The target is the putative plasmid stabilization system protein from Treponema primitia.

Target sequence: MRKIIWAKHGENAFDNILKYIIENSGSINASKVYDEIIGKIELLKSERVTTRKSQELLEIGINDVFEINVKPWKIYYKILNNNKLISIQYILDTRRNIEEVLLNLVIENKI

Starting binder sequence: MSDKEFKELLKKNEKLLKELFKKGYELDEKEFRKLKFASIIQDNIIKKASEDPKNRKKYEKEAEDLYEFLKKEKESQ

Predicted structure:
């Protein structure tokens, strides 16, 4: 099985999403989002699971980042250590301008 | 509950969180994430109890639920 690690900016993105939902919708709704996101990430522990690459990142020359979806979130990850390691890179609210957000992350060396 | 009782409950939660994180070298990634989320909940309860006192009963309930969760986590060690 693959091991899961969190890159710094992925961890911060997840924490910020949870803080925002707690503040605006309460801890019950935040717990639901927590379970949904973690549940999707757990699927990546299987070495047989591979999702599509990010088309938006491919268009700007980044070809090693994959995505998995749980509405309204996209979870960005890399596959490392000869398919033994998943690194969670970022979590994005797809109701934002995805291309703009991803471009800024690349410029700032956060993905 | 009284202000004193509520403050004591929040202190109990902080103590349990500290104890559970002390075993950080024994926690797998999933358990670490769960405790990190519990810490975010606790911090929000503290913040909201100060900023939104008219909804105090809601935050007392959340603090009690968190306490029960943290107790169960410690008992499972």
């Amino acid at each position: 099985m693959r091991k899961i690690i969190w890159a710094k900016h992925g961890e911060n993105a997840f924490d910020n999403i949870l803080k925002y939902i707690i503040e605006n919708s309460g801890s019950i709704n935040a717990s639901k989002v927590y379970d949904e996101i973690i549940g999707k990430i757990e699927l990546l522990k299987s070495e047989r699971v591979t999702t599509r690459k990010s088309q938006e990142l491919l268009e700007i020359g980044i070809n090693d980042v994959f995505e998995i979806n749980v509405k309204p979130w996209k979870i960005y990850y890399k596959i490392l250590n000869n398919n033994k390691l998943i690194s969670i890179q970022y979590i994005l609210d797809t109701r934002r301008n995805i291309e703009e957000v991803l471009l800024n992350l690349v410029i700032e060396n956060k993905i | 509950m009284s202000d004193k009782e509520f403050k004591e409950l929040l202190k109990k939660n902080e103590k349990l969180l500290k104890e559970l994180f002390k075993k950080g070298y024994e926690l797998d990634e999933k358990e670490f994430r769960k405790l990190k989320f519990a810490s975010i909940i606790q911090d929000n309860i503290i913040k909201k109890a100060s900023e939104d006192p008219k909804n105090r009963k809601k935050y007392e309930k959340e603090a009690e639920d968190l306490y029960e969760f943290l107790k169960k986590e410690k008992e499972s060690q």

Nothing here has been measured in a laboratory: the structures are modelled, and each effect is called from how well a structure prediction model rates the interface.

The first round makes three mutations on the binder's second helix: F to Y at position 32, F to I at position 37 and K to Q at position 47. In the parent sequence, F32 only grazes the target's E11. F37 sits against the target's L18, A30, S31 and Y34, and K47 forms a salt bridge with the target's E23. The triple variant is much less likely to bind, by the model, so the parent sequence stays as it is. The model finds no placement it trusts, so no new contacts can be read. One likely factor is that glutamine, being neutral, cannot replace the salt bridge to E23, but the three changes are not separated.

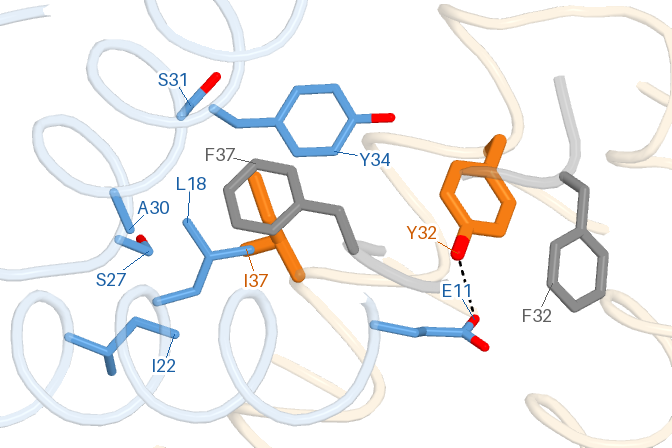
Close-up of F37I and F32Y, with the old side chains in gray, the new ones in orange and the target's residues, including L18, A30 and Y34, in blue. Throughout, dashed lines are the polar contacts of just the one model drawn; some don't hold up in repeat predictions, and the text doesn't count them.

The second round also works on helix 2, with R to M at position 33, K to Y at position 36 and F to M at position 37. R33 lies against the target's W6, E11 and Y34 and pairs its charge with E11. K36 makes salt bridges with E11 and D15, and F37 has the contacts already described. By the model, this variant is much less likely to bind, and the parent sequence is kept. Again the pose is too uncertain to interpret. The loss of two positive charges facing two target acids probably contributes, though the change at F37 may matter as well.

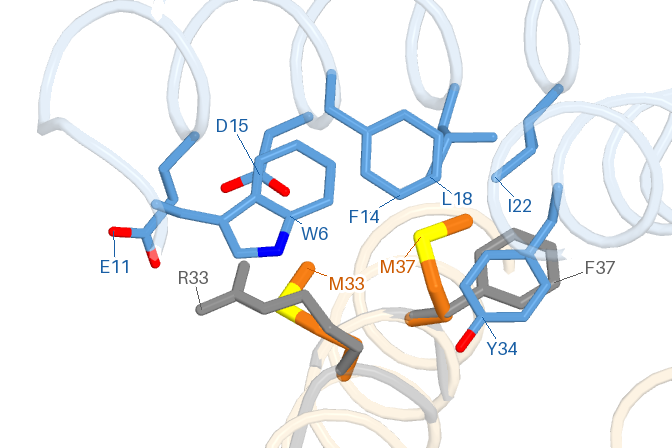
Close-up of R33M and F37M, with the variant laid onto the earlier design's pose, near the target's W6, E11, L18 and Y34.

The next round tests a single mutation, R to H at position 33. The arginine it removes touches W6, E11 and Y34 on the target and holds a salt bridge with E11. The model rates the histidine variant much less likely to bind, and the parent sequence is unchanged. Here the effect belongs to one residue, even though the new contacts cannot be seen with confidence. Histidine is shorter and mostly uncharged at neutral pH, so it is probably a weaker partner for E11.

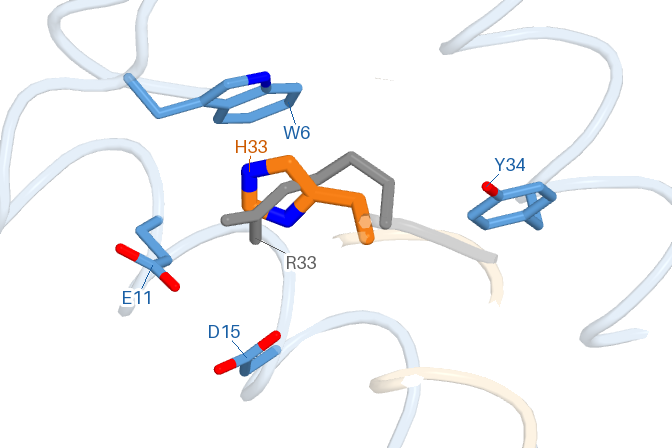
Close-up of R33H, with the target's W6, E11, D15 and Y34.

In round four, K becomes F at position 34, I becomes R at position 40 and, on helix 3, E becomes L at position 62. K34 reaches the target's Y34 through a hydrogen bond from its own backbone. I40 rests on D15, K19 and I22, and E62 hydrogen-bonds to S27. Together these mutations make the design much less likely to bind, by the model, and none is carried forward. No dependable pose emerges. A plausible contributor is E62L, since a leucine side chain cannot hydrogen-bond to S27, but the other two changes could be equally to blame.

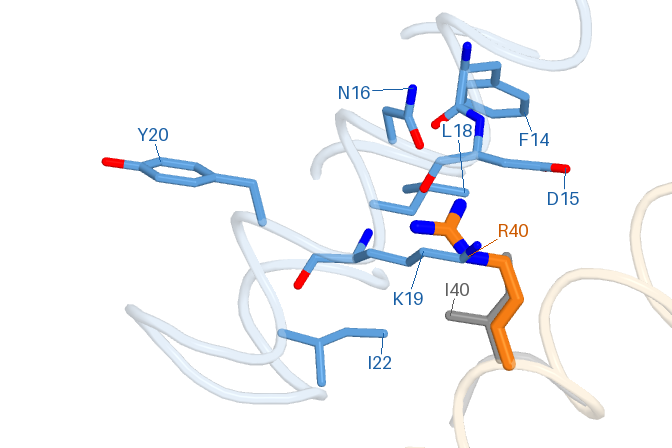
Close-up of I40R, with the variant laid onto the earlier design's pose, near the target's D15, L18, K19 and I22.

Round five combines E to N at position 29, K to M at position 34 and E to Q at position 62. E29, near the start of helix 2, touches the target's I4 and W6 and hydrogen-bonds to W6, although it also sits near the like-charged E42. K34 and E62 have the contacts given in the previous round. The outcome is again a design much less likely to bind, by the model, and the parent sequence stands. The new interface cannot be read. Asparagine is shorter than glutamate, so it may lose its reach to W6; this round cannot show how much that matters.

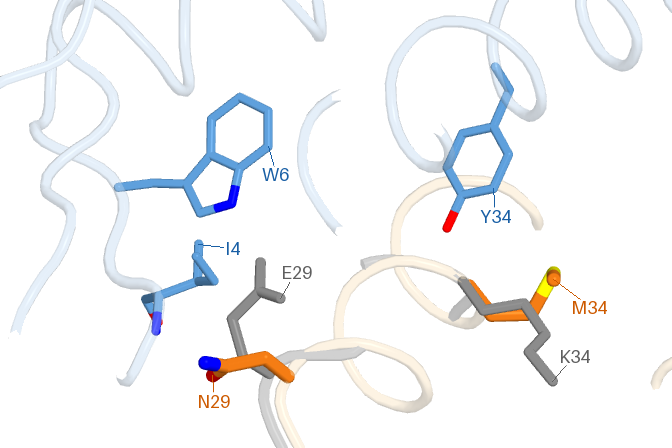
Close-up of E29N and K34M, with the variant laid onto the earlier design's pose, near the target's I4, W6 and Y34.

Round six brings K to M at position 34, F to W at position 37 and I to V at position 41, all on helix 2. K34 offers its backbone hydrogen bond to Y34, F37 fills its place beside L18, A30, S31 and Y34, and I41 just brushes the target's I22. By the model, the variant is much less likely to bind, and the parent sequence remains. Its pose is not settled. Tryptophan is larger than phenylalanine and may be too bulky beside those four residues, but the mutations travel together.

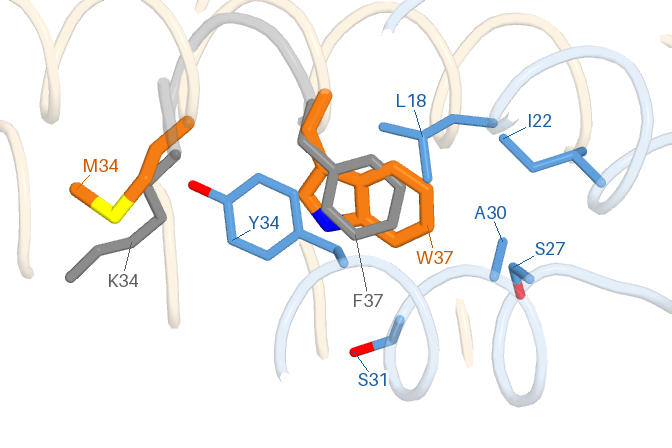
Close-up of F37W and K34M, with the target's L18, A30, S31 and Y34 among the residues drawn.

Round seven returns to F to W at position 37, now with K to R at position 47 and K to H at position 48. F37 has the same neighbors as before, K47 pairs with E23, and K48 has only a glancing contact with E23. This combination, too, is much less likely to bind, by the model, and is not kept. Contacts again cannot be assigned. Arginine keeps the positive charge at position 47, so loss of charge there is not an obvious explanation; the bulk of W37 is a reasonable suspect, not a proven one.

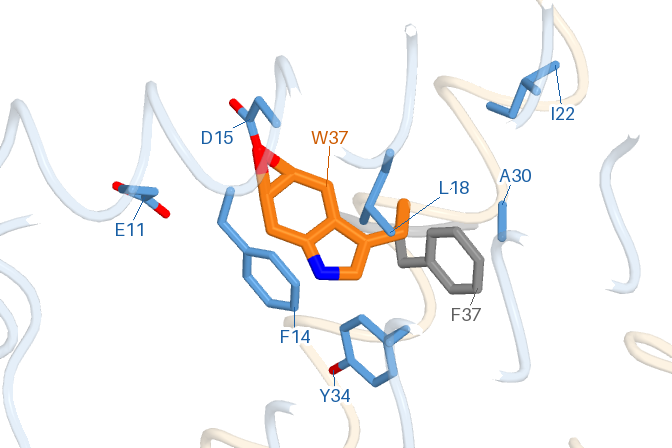
Close-up of F37W, with the target's L18, I22, A30 and Y34 among the residues drawn.

Round eight takes F to Y at position 32 by itself. F32 sits at the edge of the interface, with only slight contact with E11. On its own, this mutation makes the design more likely to bind, by the model, and Y32 enters the parent sequence. The tyrosine still has only that slight contact, so the contacts do not explain the gain. The result also makes F32Y an unlikely culprit in the first round, where it appeared beside changes at positions 37 and 47.

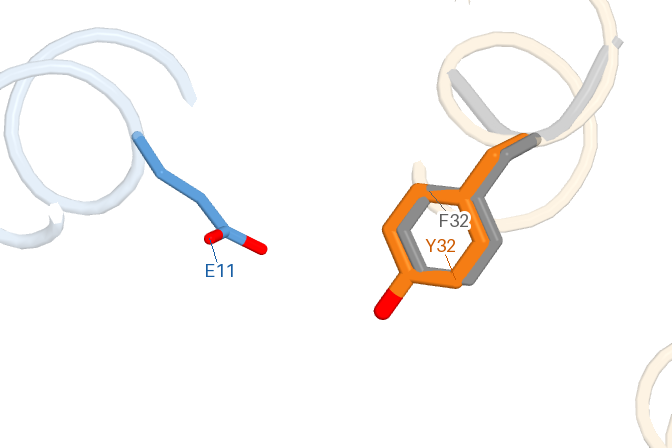
Close-up of F32Y, with the target's E11.

Round nine builds on Y32 with F to L at position 6 on helix 1, K to R at position 36 on helix 2 and E to L at position 73 on helix 3. Positions 6 and 73 have no lasting contact with the target, while K36 lies against D15 and forms a salt bridge with it. The triple variant is more likely to bind, by the model, and all three mutations are carried forward. R36 now pairs with both E11 and D15, and I40 gains contact with L18. Arginine keeps the positive charge that suits these two acids, but the credit cannot be divided among the three changes.

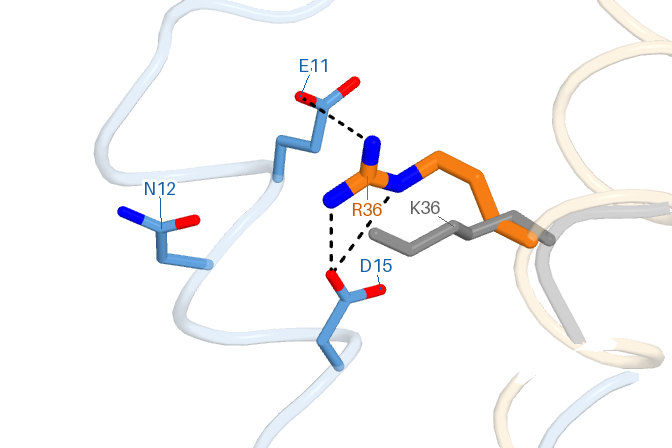
Close-up of K36R, with the target's E11, N12 and D15.

Round ten makes one mutation, E to K at position 26, in the loop before helix 2. E26 has no lasting contact with the target. The model rates the variant about as likely to bind as its parent, so the mutation is not adopted. K26 has no lasting contact either. Reversing a charge here probably matters little because the residue lies away from the target.

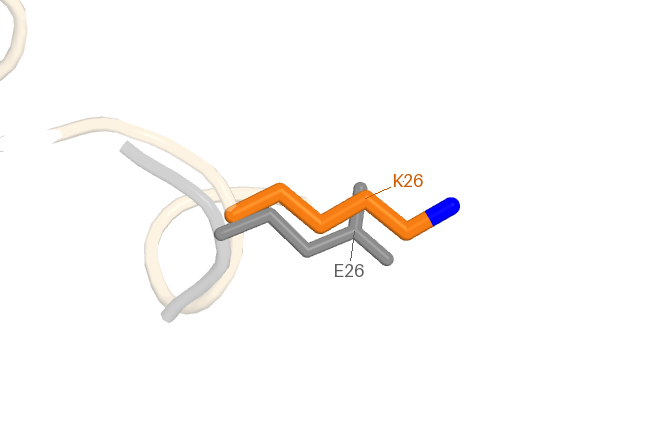
Close-up of E26K, where no target residue is close enough to be drawn.

Round eleven changes three charged residues on helix 2: E to R at position 29, R to A at position 36 and K to E at position 47. E29 bonds to W6 near E42, R36 pairs with E11 and D15, and K47 pairs with E23. The variant is much less likely to bind, by the model, and the parent sequence holds. No trustworthy pose is available. Alanine cannot form R36's salt bridges, and a glutamate at position 47 would face E23 with the same charge, so lost charge pairing is a likely cause overall.

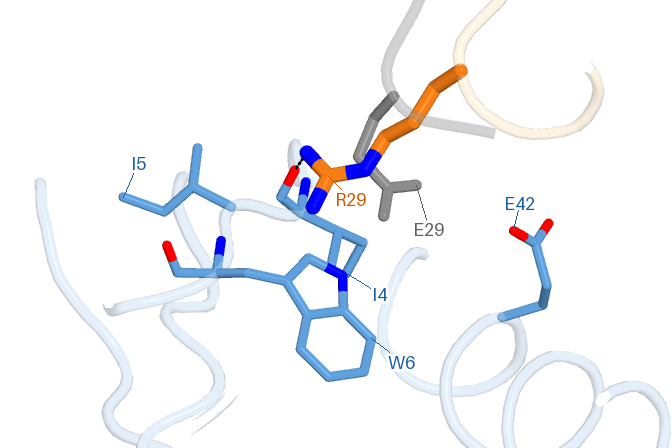
Close-up of E29R, with the target's I4, I5, W6 and E42.

Round twelve pairs F to M at position 37 with I to V at position 40 and K to R at position 48. F37 keeps its contacts with L18, A30, S31 and Y34; I40 now rests on D15, L18 and K19; K48 is still only near E23. By the model, this design is much less likely to bind, and the parent sequence is retained. The new contacts remain unclear. Methionine lacks phenylalanine's aromatic ring and valine is smaller than isoleucine, so poorer filling of the surface is a fair guess.

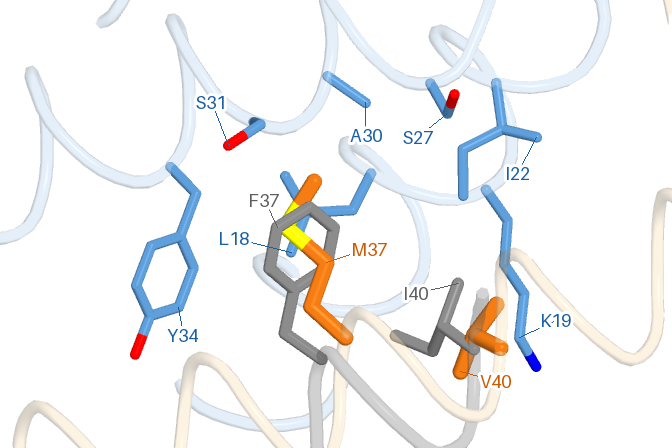
Close-up of F37M and I40V, with the target's L18, K19, I22 and Y34 among the residues drawn.

Round thirteen joins K to S at position 22 in a loop, I to L at position 40 on helix 2 and K to L at position 58 on helix 3. Positions 22 and 58 have no lasting contact with the target, while I40 touches D15, L18 and K19. The variant is more likely to bind, by the model, and becomes the parent sequence. L40 keeps D15 and L18 but gives up K19, while F37 gains I22 and I41 gains S27. Leucine is as large and greasy as isoleucine, which probably lets it serve the same role, but the gain belongs to the set of three.

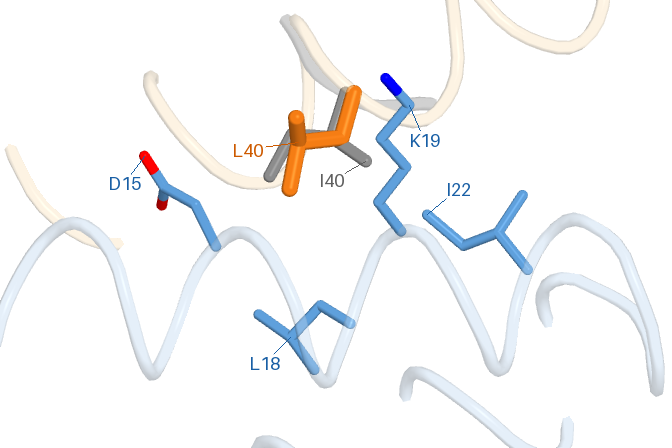
Close-up of I40L, with the target's D15, L18, K19 and I22.

Round fourteen alters three contact residues: R to L at position 33, F to V at position 37 and I to S at position 41. R33 holds W6, E11 and Y34, F37 now reaches I22 as well as its earlier neighbors, and I41 touches S27. The result is much less likely to bind, by the model, and nothing is kept. The pose is unreliable. Leucine has no charge to offer E11, which probably hurts, though the smaller side chains at positions 37 and 41 may hurt too.

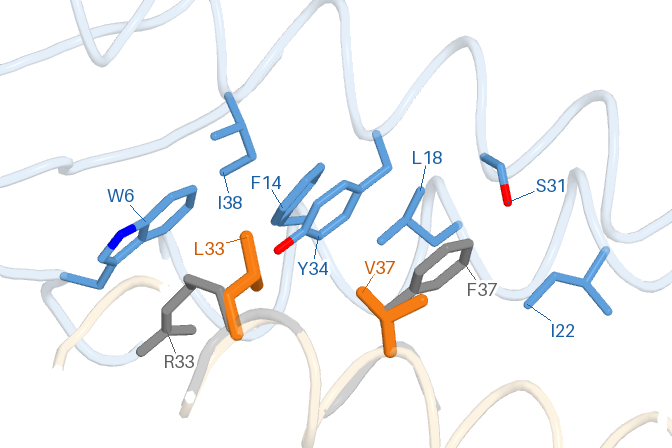
Close-up of R33L and F37V, with the variant laid onto the earlier design's pose, near the target's W6, L18, I22 and Y34.

Round fifteen combines E to D at position 29, Y to L at position 32 and D to H at position 43. E29 hydrogen-bonds to W6, Y32 grazes E11, and D43 has no lasting target contact. The variant is less likely to bind, by the model, though the drop is smaller than in many earlier rounds; the parent sequence stays. None of the three new residues holds a lasting contact. Elsewhere, K34 loses its backbone bond to Y34, and R33 and R36 no longer lie against E11. Aspartate is shorter than glutamate, which may explain the lost bond to W6.

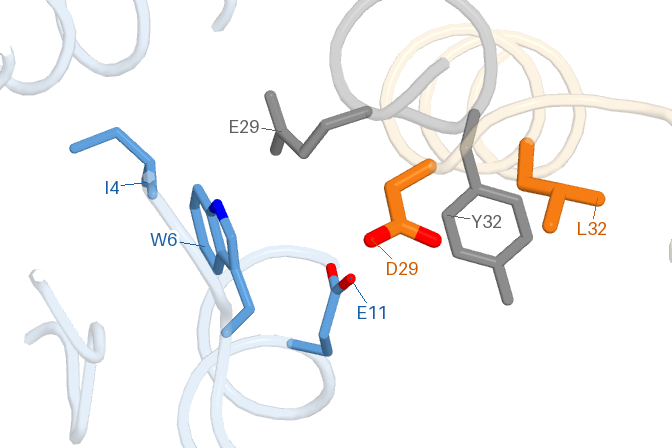
Close-up of E29D and Y32L, with the target's I4, W6 and E11.

Round sixteen tests R to E at position 33 alone. The arginine touches W6, E11 and Y34 and forms the salt bridge with E11. Its replacement is much less likely to bind, by the model, and is not adopted. E33 still touches W6 but now sits near E11 with the same charge, and E29 loses its hydrogen bond to W6. Repulsion in place of attraction is the likely reason.

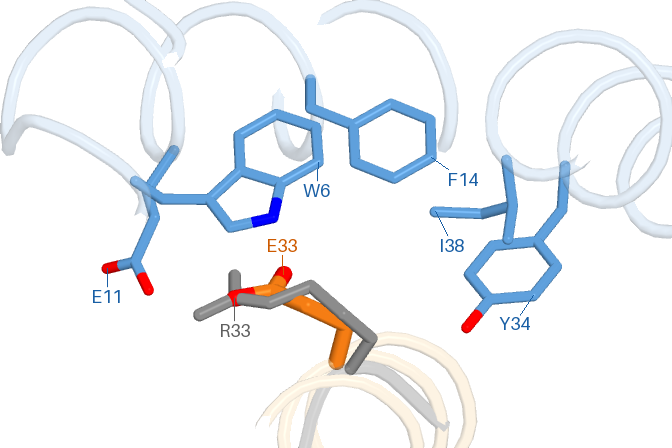
Close-up of R33E, with the target's W6, E11 and Y34 among the residues drawn.

The best design overall is therefore the one from round thirteen, which the model rates far more likely to bind than the starting sequence. It carries F6L, K22S, F32Y, K36R, I40L, K58L and E73L.

Final binder sequence: MSDKELKELLKKNEKLLKELFSKGYELDEKEYRKLRFASLIQDNIIKKASEDPKNRKLYEKEAEDLYEFLKKLKESQ

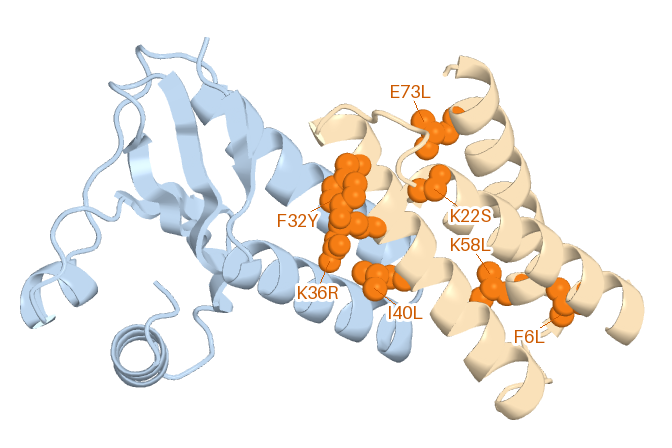
The whole final complex, with the target in pale blue, the binder in pale orange and the side chains that differ from the start as orange spheres.

What the predictions favor is a second helix that sets positive charge against the target's acids and greasy side chains against its L18 and I22 region. Position 33 is the clearest case: arginine is preferred, since histidine and glutamate each fail alone, and methionine and leucine fail in company. Position 36 also appears to want a positive charge facing E11 and D15; arginine does well there as part of a set, while tyrosine and alanine sit in sets that fail.

At position 37, keep phenylalanine. Isoleucine, methionine, tryptophan and valine all appear in failing combinations, though never alone. At position 40, a large greasy residue looks best: leucine arrives with a gain, arginine and valine with losses. Glutamate at position 29 is worth keeping for its bond to W6, as is glutamate at position 62 for its bond to S27, but their replacements were never tested singly. The same doubt covers lysine at position 47, near E23.

Tyrosine at position 32 is favored on its own evidence, without a contact that explains it. Above all, avoid placing negative charge near E11, and treat changes away from the target as uncertain: one is neutral alone, and others come with gains they cannot be shown to cause.